# Reviewing a minibinder for an immunoglobulin-like domain from Priestia koreensis

A site built from strands and loops poses a mixed chemical problem. Exposed backbone groups need hydrogen-bond partners, while nonpolar side chains lie beside polar and charged ones that are costly to take out of water. This was the surface presented to a 64-residue minibinder by its target, an immunoglobulin-like domain-containing protein from Priestia koreensis.

Target sequence, possibly a single domain of the protein: MHKLKLFFGLSIICVAMLTGCQQSANGRLDEKSDQQSIPSSMDNVSIKMKKSIYSVSSDHIGVTIKNNSNEVIIANNQAHFEQNIKGTWYNVPLEEPKKQTAEGHILPPKSSNDQQYSFKYVKTSLTAGKYRVVFSYAYDNKKYKVAAPFKLVK

Starting binder sequence: MRRRRRRVHVEITRDNPDAPATVRLLGPDFPPDTLLDLDSPIIADAVATLDGNTARKDFDIDVD

Predicted complex (target, then binder):
């Protein structure tokens, strides 16, 4: 009789369902960020919010990206947002990639660039809370992330 | 390591000589992070030698 193996099988299925399959349902924030700690500065590249507080009805947020390195960096224009819920960072879901252009910009060495990141492609309604924007970039064929926190208020 | 390569067509534009250049993948179904797989030195050179406001470059990138 294999009742114990069946019981373990059900437990494994439940764990797997918690880790991934709920991302698309109802627009809930179910997917934890794969990196909980992201610095605001790394190897002379940094991100800073223009404002620390925005309305939940805002169309976009603003940041300053500084490239104080000696390298040209390539960055995409699409933001990645995360929300902190009870001390854990979760991915904010975005619309399908086919609705978004794979577009970016080139930041010269020793440069500062103001960027705006739109909420237009966010699938869920924005709620009040703690957020961060994650800036992904590349140079010399290596990939990096920095992030800046902000709040949404009613 | 085994890899799949795809050819991507890239458009580089600069509308203002004092502004950062824009890079865009031409074609459907590219996730935005695909831009981060481009050869950074070649992109930098294409921007530096831009002879108008638009250049097009083709890259082979690794996928999967």
């Amino acid at each position: 009789m294999h009742k114990l193996k069946l019981f373990f099988g059900l437990s494994i299925i439940c764990v797997a369902m918690l880790t991934g399959c709920q991302q698309s349902a109802n627009g809930r924030l179910d997917e934890k960020s794969d990196q909980q700690s992201i610095p605001s500065s790394m190897d002379n590249v940094s991100i800073k919010m223009k404002k620390s507080i925005y309305s939940v009805s805002s169309d976009h947020i603003g940041v300053t990206i500084k490239n104080n390195s000696n390298e040209v960096i390539i960055a995409n224009n699409q933001a990645h947002f995360e929300q902190n819920i009870k001390g854990t960072w979760y991915n904010v879901p975005l619309e399908e990639p086919k609705k978004q252009t794979a577009e970016g910009h080139i930041l010269p060495p020793k440069s500062s660039n103001d960027q705006q990141y739109s909420f237009k492609y966010v699938k869920t309604s924005l709620t009040a809370g703690k957020y961060r924007v994650v800036f992904s970039y590349a140079y010399d064929n290596k990939k990096y992330k920095v992030a800046a926190p902000f709040k949404l208020v009613k | 390591m085994r890899r799949r390569r795809r050819r991507v067509h890239v458009e580089i534009t600069r509308d203002n000589p004092d502004a950062p250049a824009t890079v865009r993948l031409l074609g459907p179904d590219f996730p935005p992070d695909t831009l981060l797989d481009l050869d950074s030195p070649i992109i930098a050179d294409a921007v530096a030698t831009l002879d108008g406001n638009t250049a097009r470059k083709d890259f082979d990138i690794d996928v999967d």

All structures and outcomes here were computed, so real binding may differ from these predictions.

In the starting model, the binder's second strand paired with the target backbone at Ala102, Gly104 and Ile106. Its first helix lay against target Asn76 and the stretch from Ser136 to Ala138, and its second helix covered target Val72, Ile74 and Ile106. Each step made replacements in the baseline, the best design up to that point, and was judged against it.

## 1. A21K and V23A

With A21K and V23A in its second strand, the binder ranked far worse. Binder Ala21 and Val23 had rested on target Ile106 and Gly104, respectively, and hydrogen-bonded to their backbones. The variant could not be placed reliably. A charge beside a nonpolar residue, a loss of packing volume, or both may have unsettled the strand pairing.

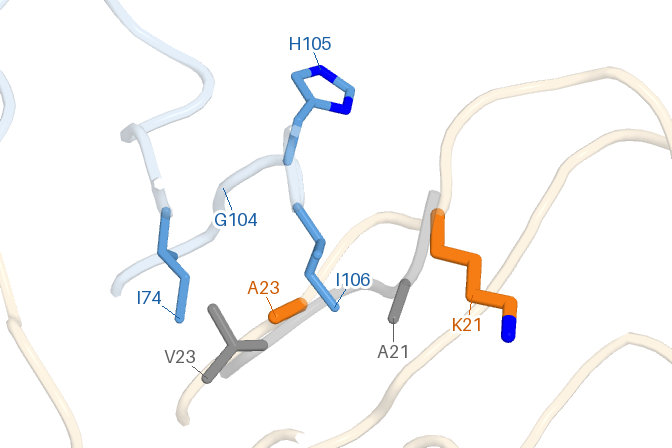
V23A and A21K near target Ile74, Gly104, His105 and Ile106, with old side chains in gray, new ones in orange and target residues in blue. Here and below, any dashes link polar atoms that lie close in one sampled model; the text goes by what most predictions agree on, which may be fewer bonds.

## 2. L35V and A44I

L35V in the first helix and A44I in the second were together predicted to be severely damaging. Binder Leu35 had touched target Asn76, Ala102 and Glu103, while binder Ala44 sat against target Val72. No dependable arrangement emerged afterward. Both replacements put β-branched residues into helices, which generally disfavor them, but their effects could not be separated here.

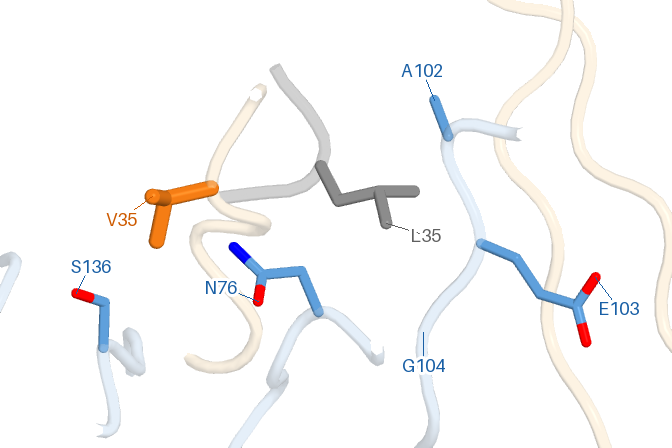
L35V, with the variant superimposed on the earlier pose, among target Asn76, Ala102, Glu103, Gly104 and Ser136.

## 3. D37E

D37E was predicted to be tolerated, with no real change in rank, and was not kept. Aspartate and glutamate at this first-helix position both formed a salt bridge with target Lys143, suggesting that the flexible lysine could accommodate either length. Elsewhere, binder Pro20 reached target Leu107, and binder Leu35 left target Asn76.

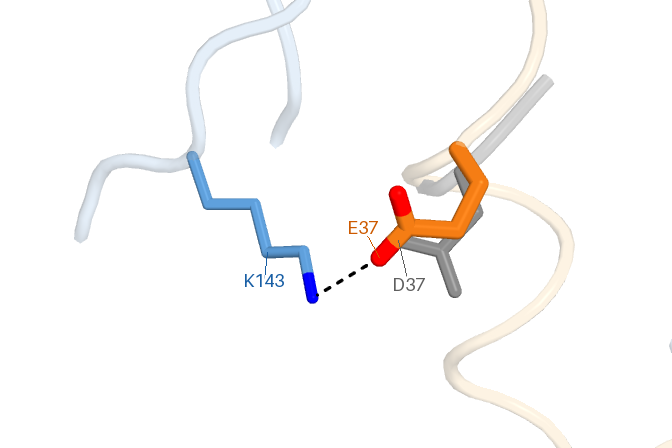
D37E beside target Lys143.

## 4. L36T

The L36T variant was predicted to bind more weakly. From the first helix, binder Leu36 had spanned target Ser136, Tyr137, Ala138 and Lys143, whereas threonine left the binder's placement uncertain. Being shorter, more polar and less suited to a helix, threonine probably could not cover the same surface.

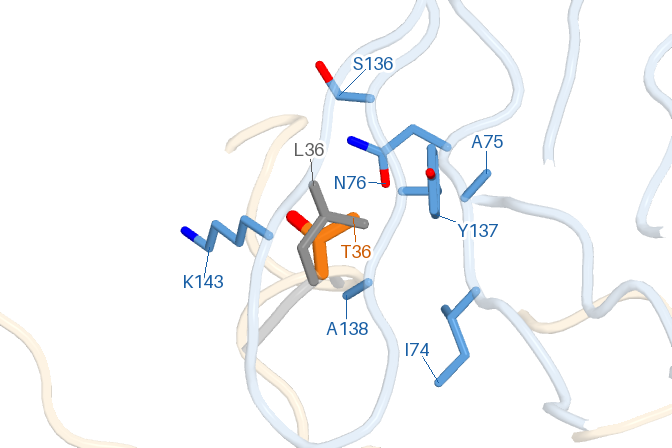
L36T with target Ile74, Asn76, Ser136, Tyr137, Ala138 and Lys143.

## 5. L25I and D33E

The combination of L25I and D33E ranked better and became the baseline. In the second strand, binder Ile25 preserved leucine's backbone hydrogen bond and packing with target Ala102. In the first helix, binder Asp33 had hydrogen-bonded to target Asn76, which Glu33 only grazed.

Binder Ser40 gained hydrogen bonds to target Asn141 and the Asp140 backbone. Binder Leu36 took over from Leu35 against target Asn76, while binder Ile43 lost target Ile106. Isoleucine favors strands and glutamate favors helices, so the pair may have steadied the binder's fold, although neither could be credited alone.

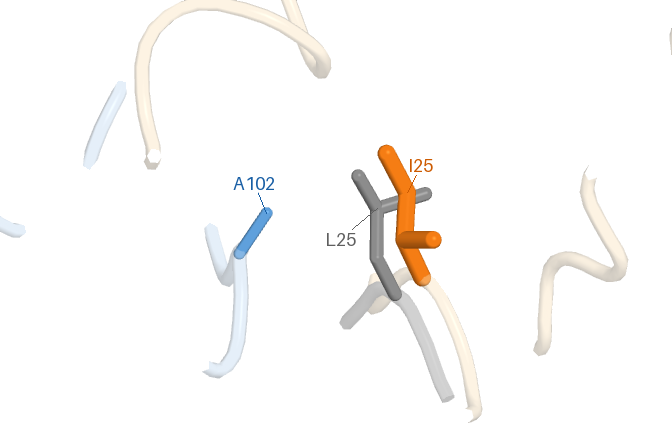
L25I beside target Ala102.

## 6. V23I

V23I was predicted to be advantageous and was carried forward. Like valine, binder Ile23 hydrogen-bonded through its backbone to target Gly104 and lay against Gly104 and Ile106. Because glycine has no side chain, there was plausibly room for the extra carbon.

Binder Leu35 and Ile43 recovered their contacts with target Asn76 and Ile106, respectively, and binder Asp39 gained a hydrogen bond to target Asn141. In exchange, binder Arg24 left target Thr101 and binder Leu36 left target Asn76.

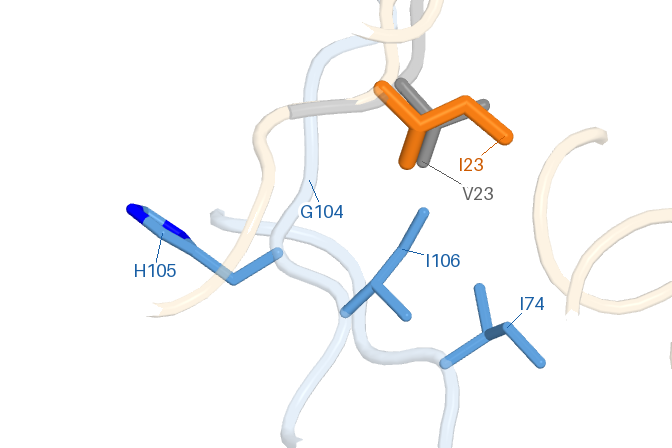
V23I with target Ile74, Gly104, His105 and Ile106.

## 7. L35V

On its own, L35V ranked far worse. Binder Leu35 had been seated against target Asn76 and Glu103, and with valine no convincing complex formed in the model. Shorter reach or a poorer fit to the helix could explain this. The replacement might also have sufficed for the loss in step 2, leaving the effect of A44I unknown.

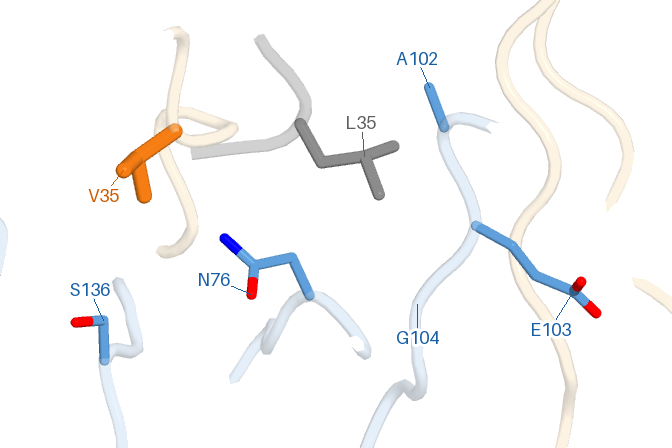
L35V overlaid on the earlier design's pose, near target Asn76, Ala102, Glu103, Gly104 and Ser136.

## 8. I43F

With I43F, the design was predicted to bind more weakly. Phenylalanine in the second helix still met target Ile74 and Ile106, as isoleucine had. However, binder Ser40 lost backbone-mediated hydrogen bonds with target Asp140 and Asn141. The bulkier ring may have nudged the helix, with the cost appearing a turn away.

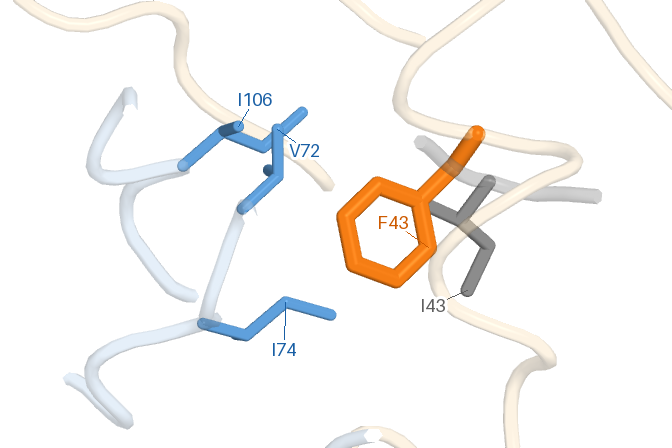
I43F among target Val72, Ile74 and Ile106.

## 9. A21K and L35M

Pairing A21K with L35M was predicted to be highly damaging. Binder Lys21 retained alanine's backbone hydrogen bond and packing with target Ile106. Binder Met35 only brushed target Asn76, where leucine had engaged both Asn76 and Glu103.

The binder moved, separating its Ile25 from target Ala102 and its Leu36 from target Ala75 and Ser136. New contacts, including binder Leu38 with target Ile74, apparently did not compensate. Flexible methionine may have located the helix less well, but the lysine could also have contributed.

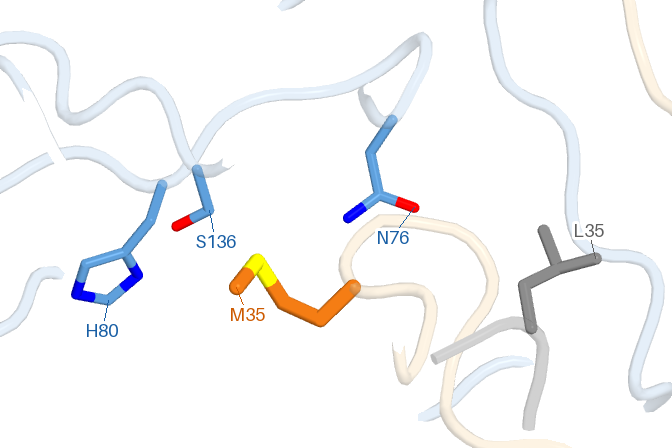
L35M, with the old binder superimposed on the new pose, near target Asn76, His80 and Ser136.

## 10. E33T

E33T ranked far below the baseline. Binder Glu33 had only skimmed target Asn76 and Gln78, and Thr33 made similarly faint contact with target Pro97, Lys99 and Thr101. The binder shifted, gaining a salt bridge from its Arg24 to target Glu103 but losing packing at its Ile25, Leu35 and Leu36. The contacts of position 33 did not explain so large a loss, though threonine may have disturbed the first helix.

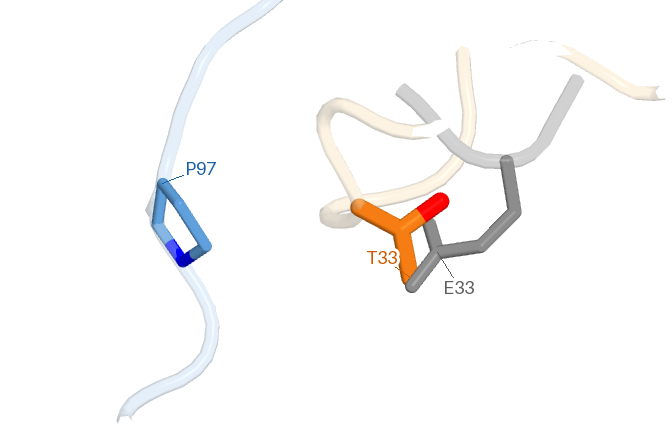
E33T near target Pro97, with the old binder overlaid on the new pose.

## 11. T22V and A44G

The design carrying T22V and A44G was predicted to bind much more weakly. In the second strand, binder Thr22 had leaned on target Glu103, whereas Val22 scarcely reached target Gly104 and His105. Glycine at binder position 44 gave up alanine's contact with target Val72 and may have loosened the second helix. The binder again shifted at the expense of packing by Ile25, Leu35 and Leu36. Either replacement could have been responsible.

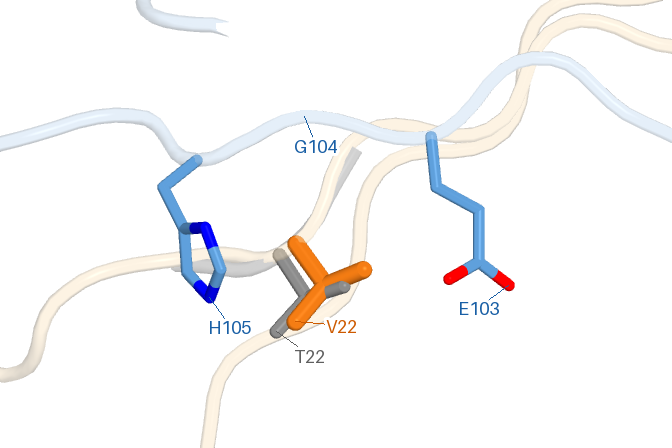
T22V beside target Glu103, Gly104 and His105.

## 12. I23M and L35E

Together, I23M and L35E ranked far worse. Binder Ile23 had covered target Gly104 and Ile106, and binder Leu35 had met target Asn76 and Glu103. The variant had no trustworthy placement. Glutamate might have been repelled by target Glu103, and methionine lacks isoleucine's strand-favoring branch, but this step did not distinguish those explanations.

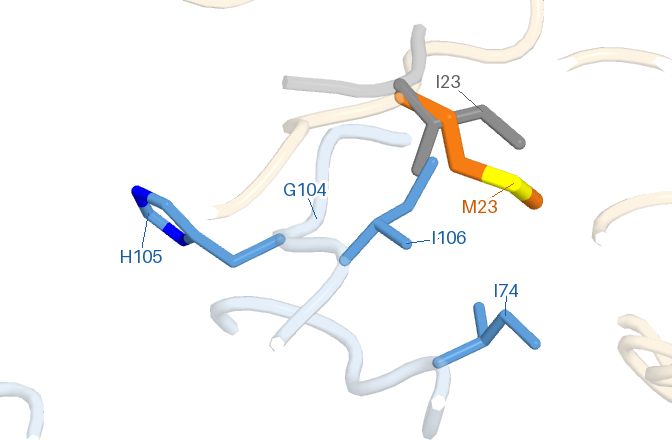
I23M, with the variant superimposed on the earlier pose, near target Ile74, Gly104, His105 and Ile106.

## 13. L35S

L35S was predicted to be very damaging. Leucine's packing against target Asn76 and Glu103 gave way to glancing contacts with Asn76 and Ala102. As the binder moved, its Ile25 lost target Ala102 and its Leu36 lost target Ala75 and Ser136. Since polar serine and nonpolar valine each fared badly, leucine's reach and shape probably mattered as well as its hydrophobicity.

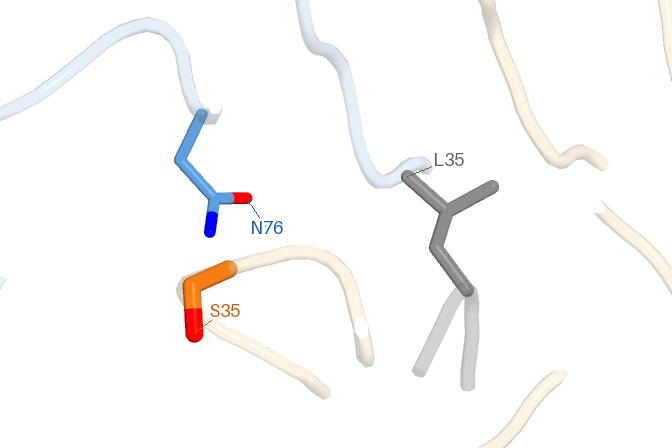
L35S beside target Asn76, with the old binder overlaid on the new pose.

## 14. S40Y

The S40Y variant was predicted to bind more tightly and became the baseline. In the second helix, binder Ser40 had touched target Tyr139 and hydrogen-bonded with Asp140 and Asn141. Tyrosine spread across target Val72, Ile74, Ala138, Tyr139, Asp140 and Asn141. It kept the bond from its own backbone to target Asn141 and added a hydrogen bond to the backbone of target Val72.

The ring probably covered nonpolar surface beyond serine's reach while giving its hydroxyl a partner. Binder Leu36 also gained target Ile74, and binder Pro20 gained target Leu107. These gains seemingly outweighed the losses, which included serine's side-chain hydrogen bonds and the one from binder Asp39 to target Asn141.

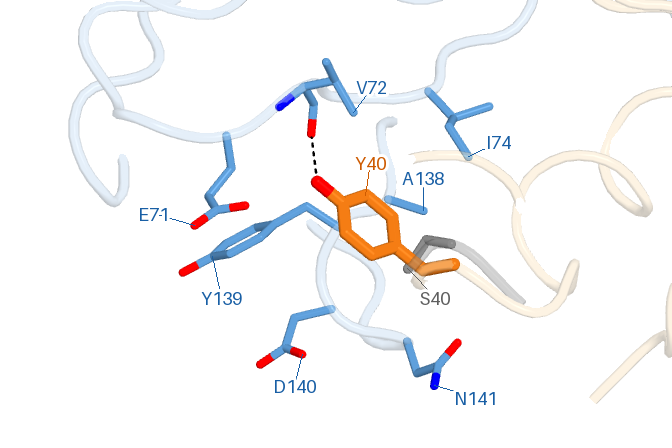
S40Y among target Glu71, Val72, Ile74 and Ala138 through Asn141.

## 15. P31T and I43V

P31T combined with I43V ranked worse. At binder loop position 31, proline and threonine both made only marginal contact with target Ala102, and binder Val43 kept isoleucine's contacts with target Ile74 and Ile106. Some packing was gained elsewhere, but binder Tyr40 lost target Ala138. A looser loop or a smaller helix side chain might have altered the tyrosine's seating.

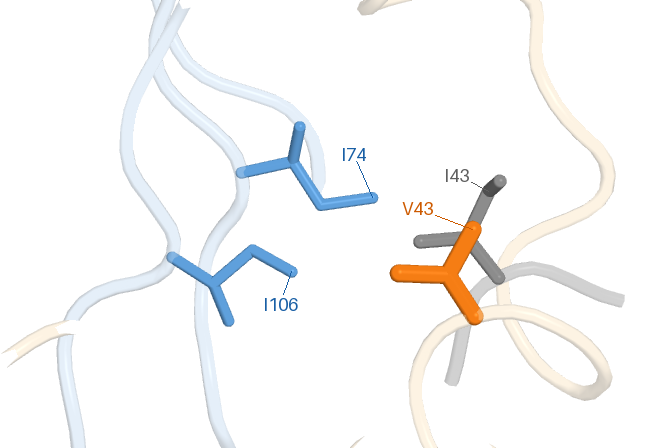
I43V near target Ile74 and Ile106, with the old binder superimposed on the new pose.

## 16. I43L

Weaker binding was predicted for I43L. Binder Ile43 had bridged target Ile74 and Ile106, while leucine reached only Ile74. Binder Tyr40 acquired a hydrogen bond to target Glu71 but lost target Ala138. Leucine matches isoleucine in size, so this result, alongside I43F, suggested a preference for isoleucine's particular shape.

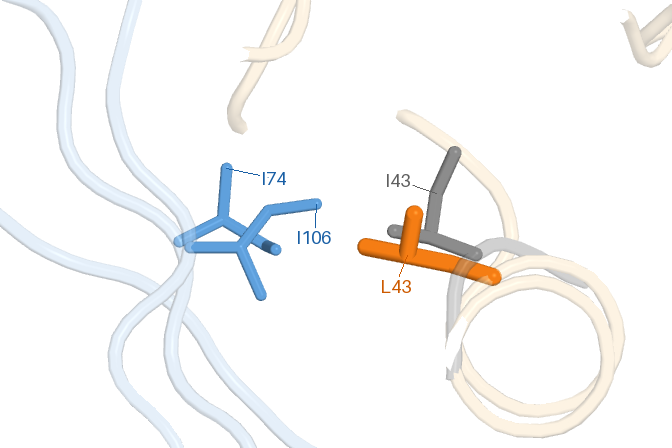
I43L with target Ile74 and Ile106.

## 17. P31T

P31T alone was predicted to be damaging. Binder Pro31 had lightly touched target Ala102, and threonine made no consistent target contact. Binder Phe30 took the place of Ile25 against that alanine. Proline's rigidity may have helped organize the loop between the second strand and first helix. The loss in step 15 therefore could not be assigned to I43V.

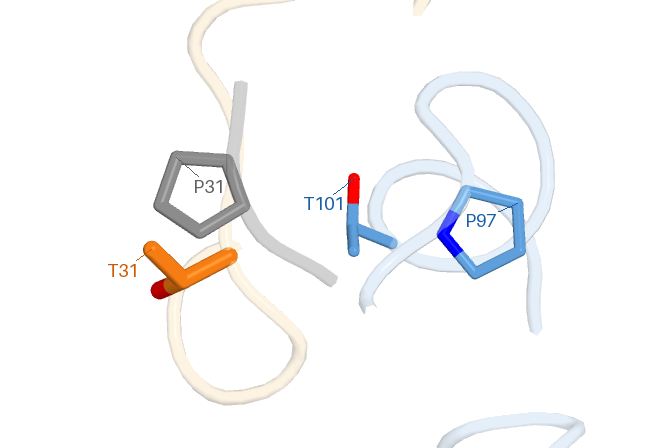
P31T near target Pro97 and Thr101.

## 18. R6I and P31T

With R6I and P31T together, the design ranked far worse. Binder Arg6, in a loop, had no lasting target contact, and binder Pro31 only grazed target Ala102, yet the variant could not be positioned with confidence. The drop exceeded that for P31T alone, implicating R6I or the combination for reasons the contacts did not reveal.

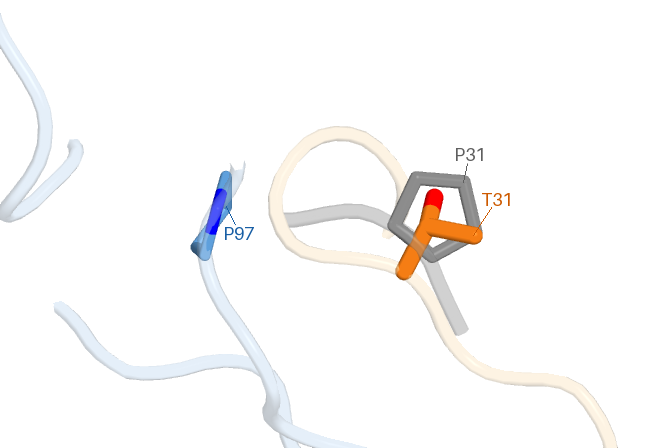
P31T beside target Pro97.

## 19. D37N

The D37N design was predicted to bind more weakly. The salt bridge from binder Asp37 to target Lys143 became a hydrogen bond, and binder Tyr40 lost target Ala138. Asparagine is close to aspartate in size, and the longer glutamate had been tolerated on an earlier baseline, so negative charge appeared to matter more than length.

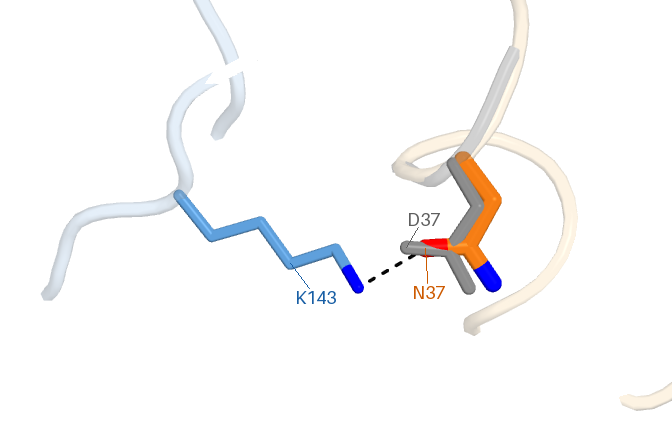
D37N beside target Lys143.

## The resulting design and what the predictions favored

The best design came from step 14. It carried V23I, L25I, D33E and S40Y, ranked far better than the start, and had a confidently predicted interface.

Final binder sequence: MRRRRRRVHVEITRDNPDAPATIRILGPDFPPETLLDLDYPIIADAVATLDGNTARKDFDIDVD

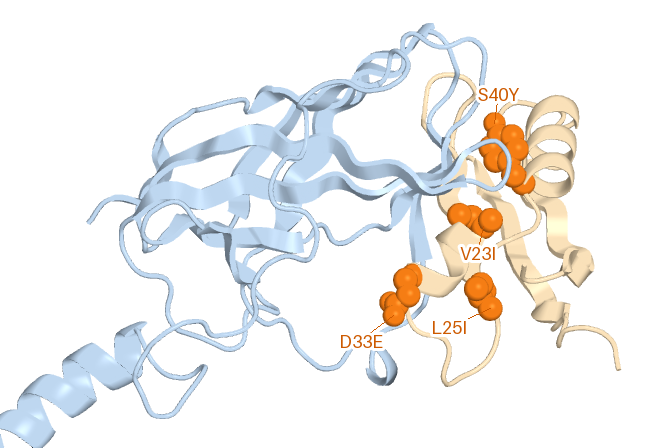
The whole final complex, with the target in pale blue, the binder in pale orange and side chains that differ from the start as orange spheres.

The predictions favored a binder strand paired with the target backbone, joining binder Ala21, Ile23 and Ile25 to target Ile106, Gly104 and Ala102, respectively. Isoleucine outranked valine at position 23, while Ile25 was supported only in combination with Glu33. Binder Ile12, Ile43 and Val47 added nonpolar cover around target Ile106.

In the binder's helices, the preferred residues were leucine at 35, against target Ala102 and Glu103, and leucine at 36, over target Ile74 and Ser136 through Ala138. An acidic side chain at 37 suited target Lys143. Tyrosine at 40 linked the target's Val72 region to its Ala138 through Asn141 segment, and isoleucine at 43 spanned target Ile74 and Ile106.

The predictions argued against shortening either leucine, removing the charge at 37, or placing phenylalanine or leucine at 43. They also disfavored threonine at binder positions 31 and 33, which hardly touched the target. The favored binder thus combined strand pairing, closely fitted nonpolar side chains and a salt bridge, while retaining the nearby residues that probably held them in position.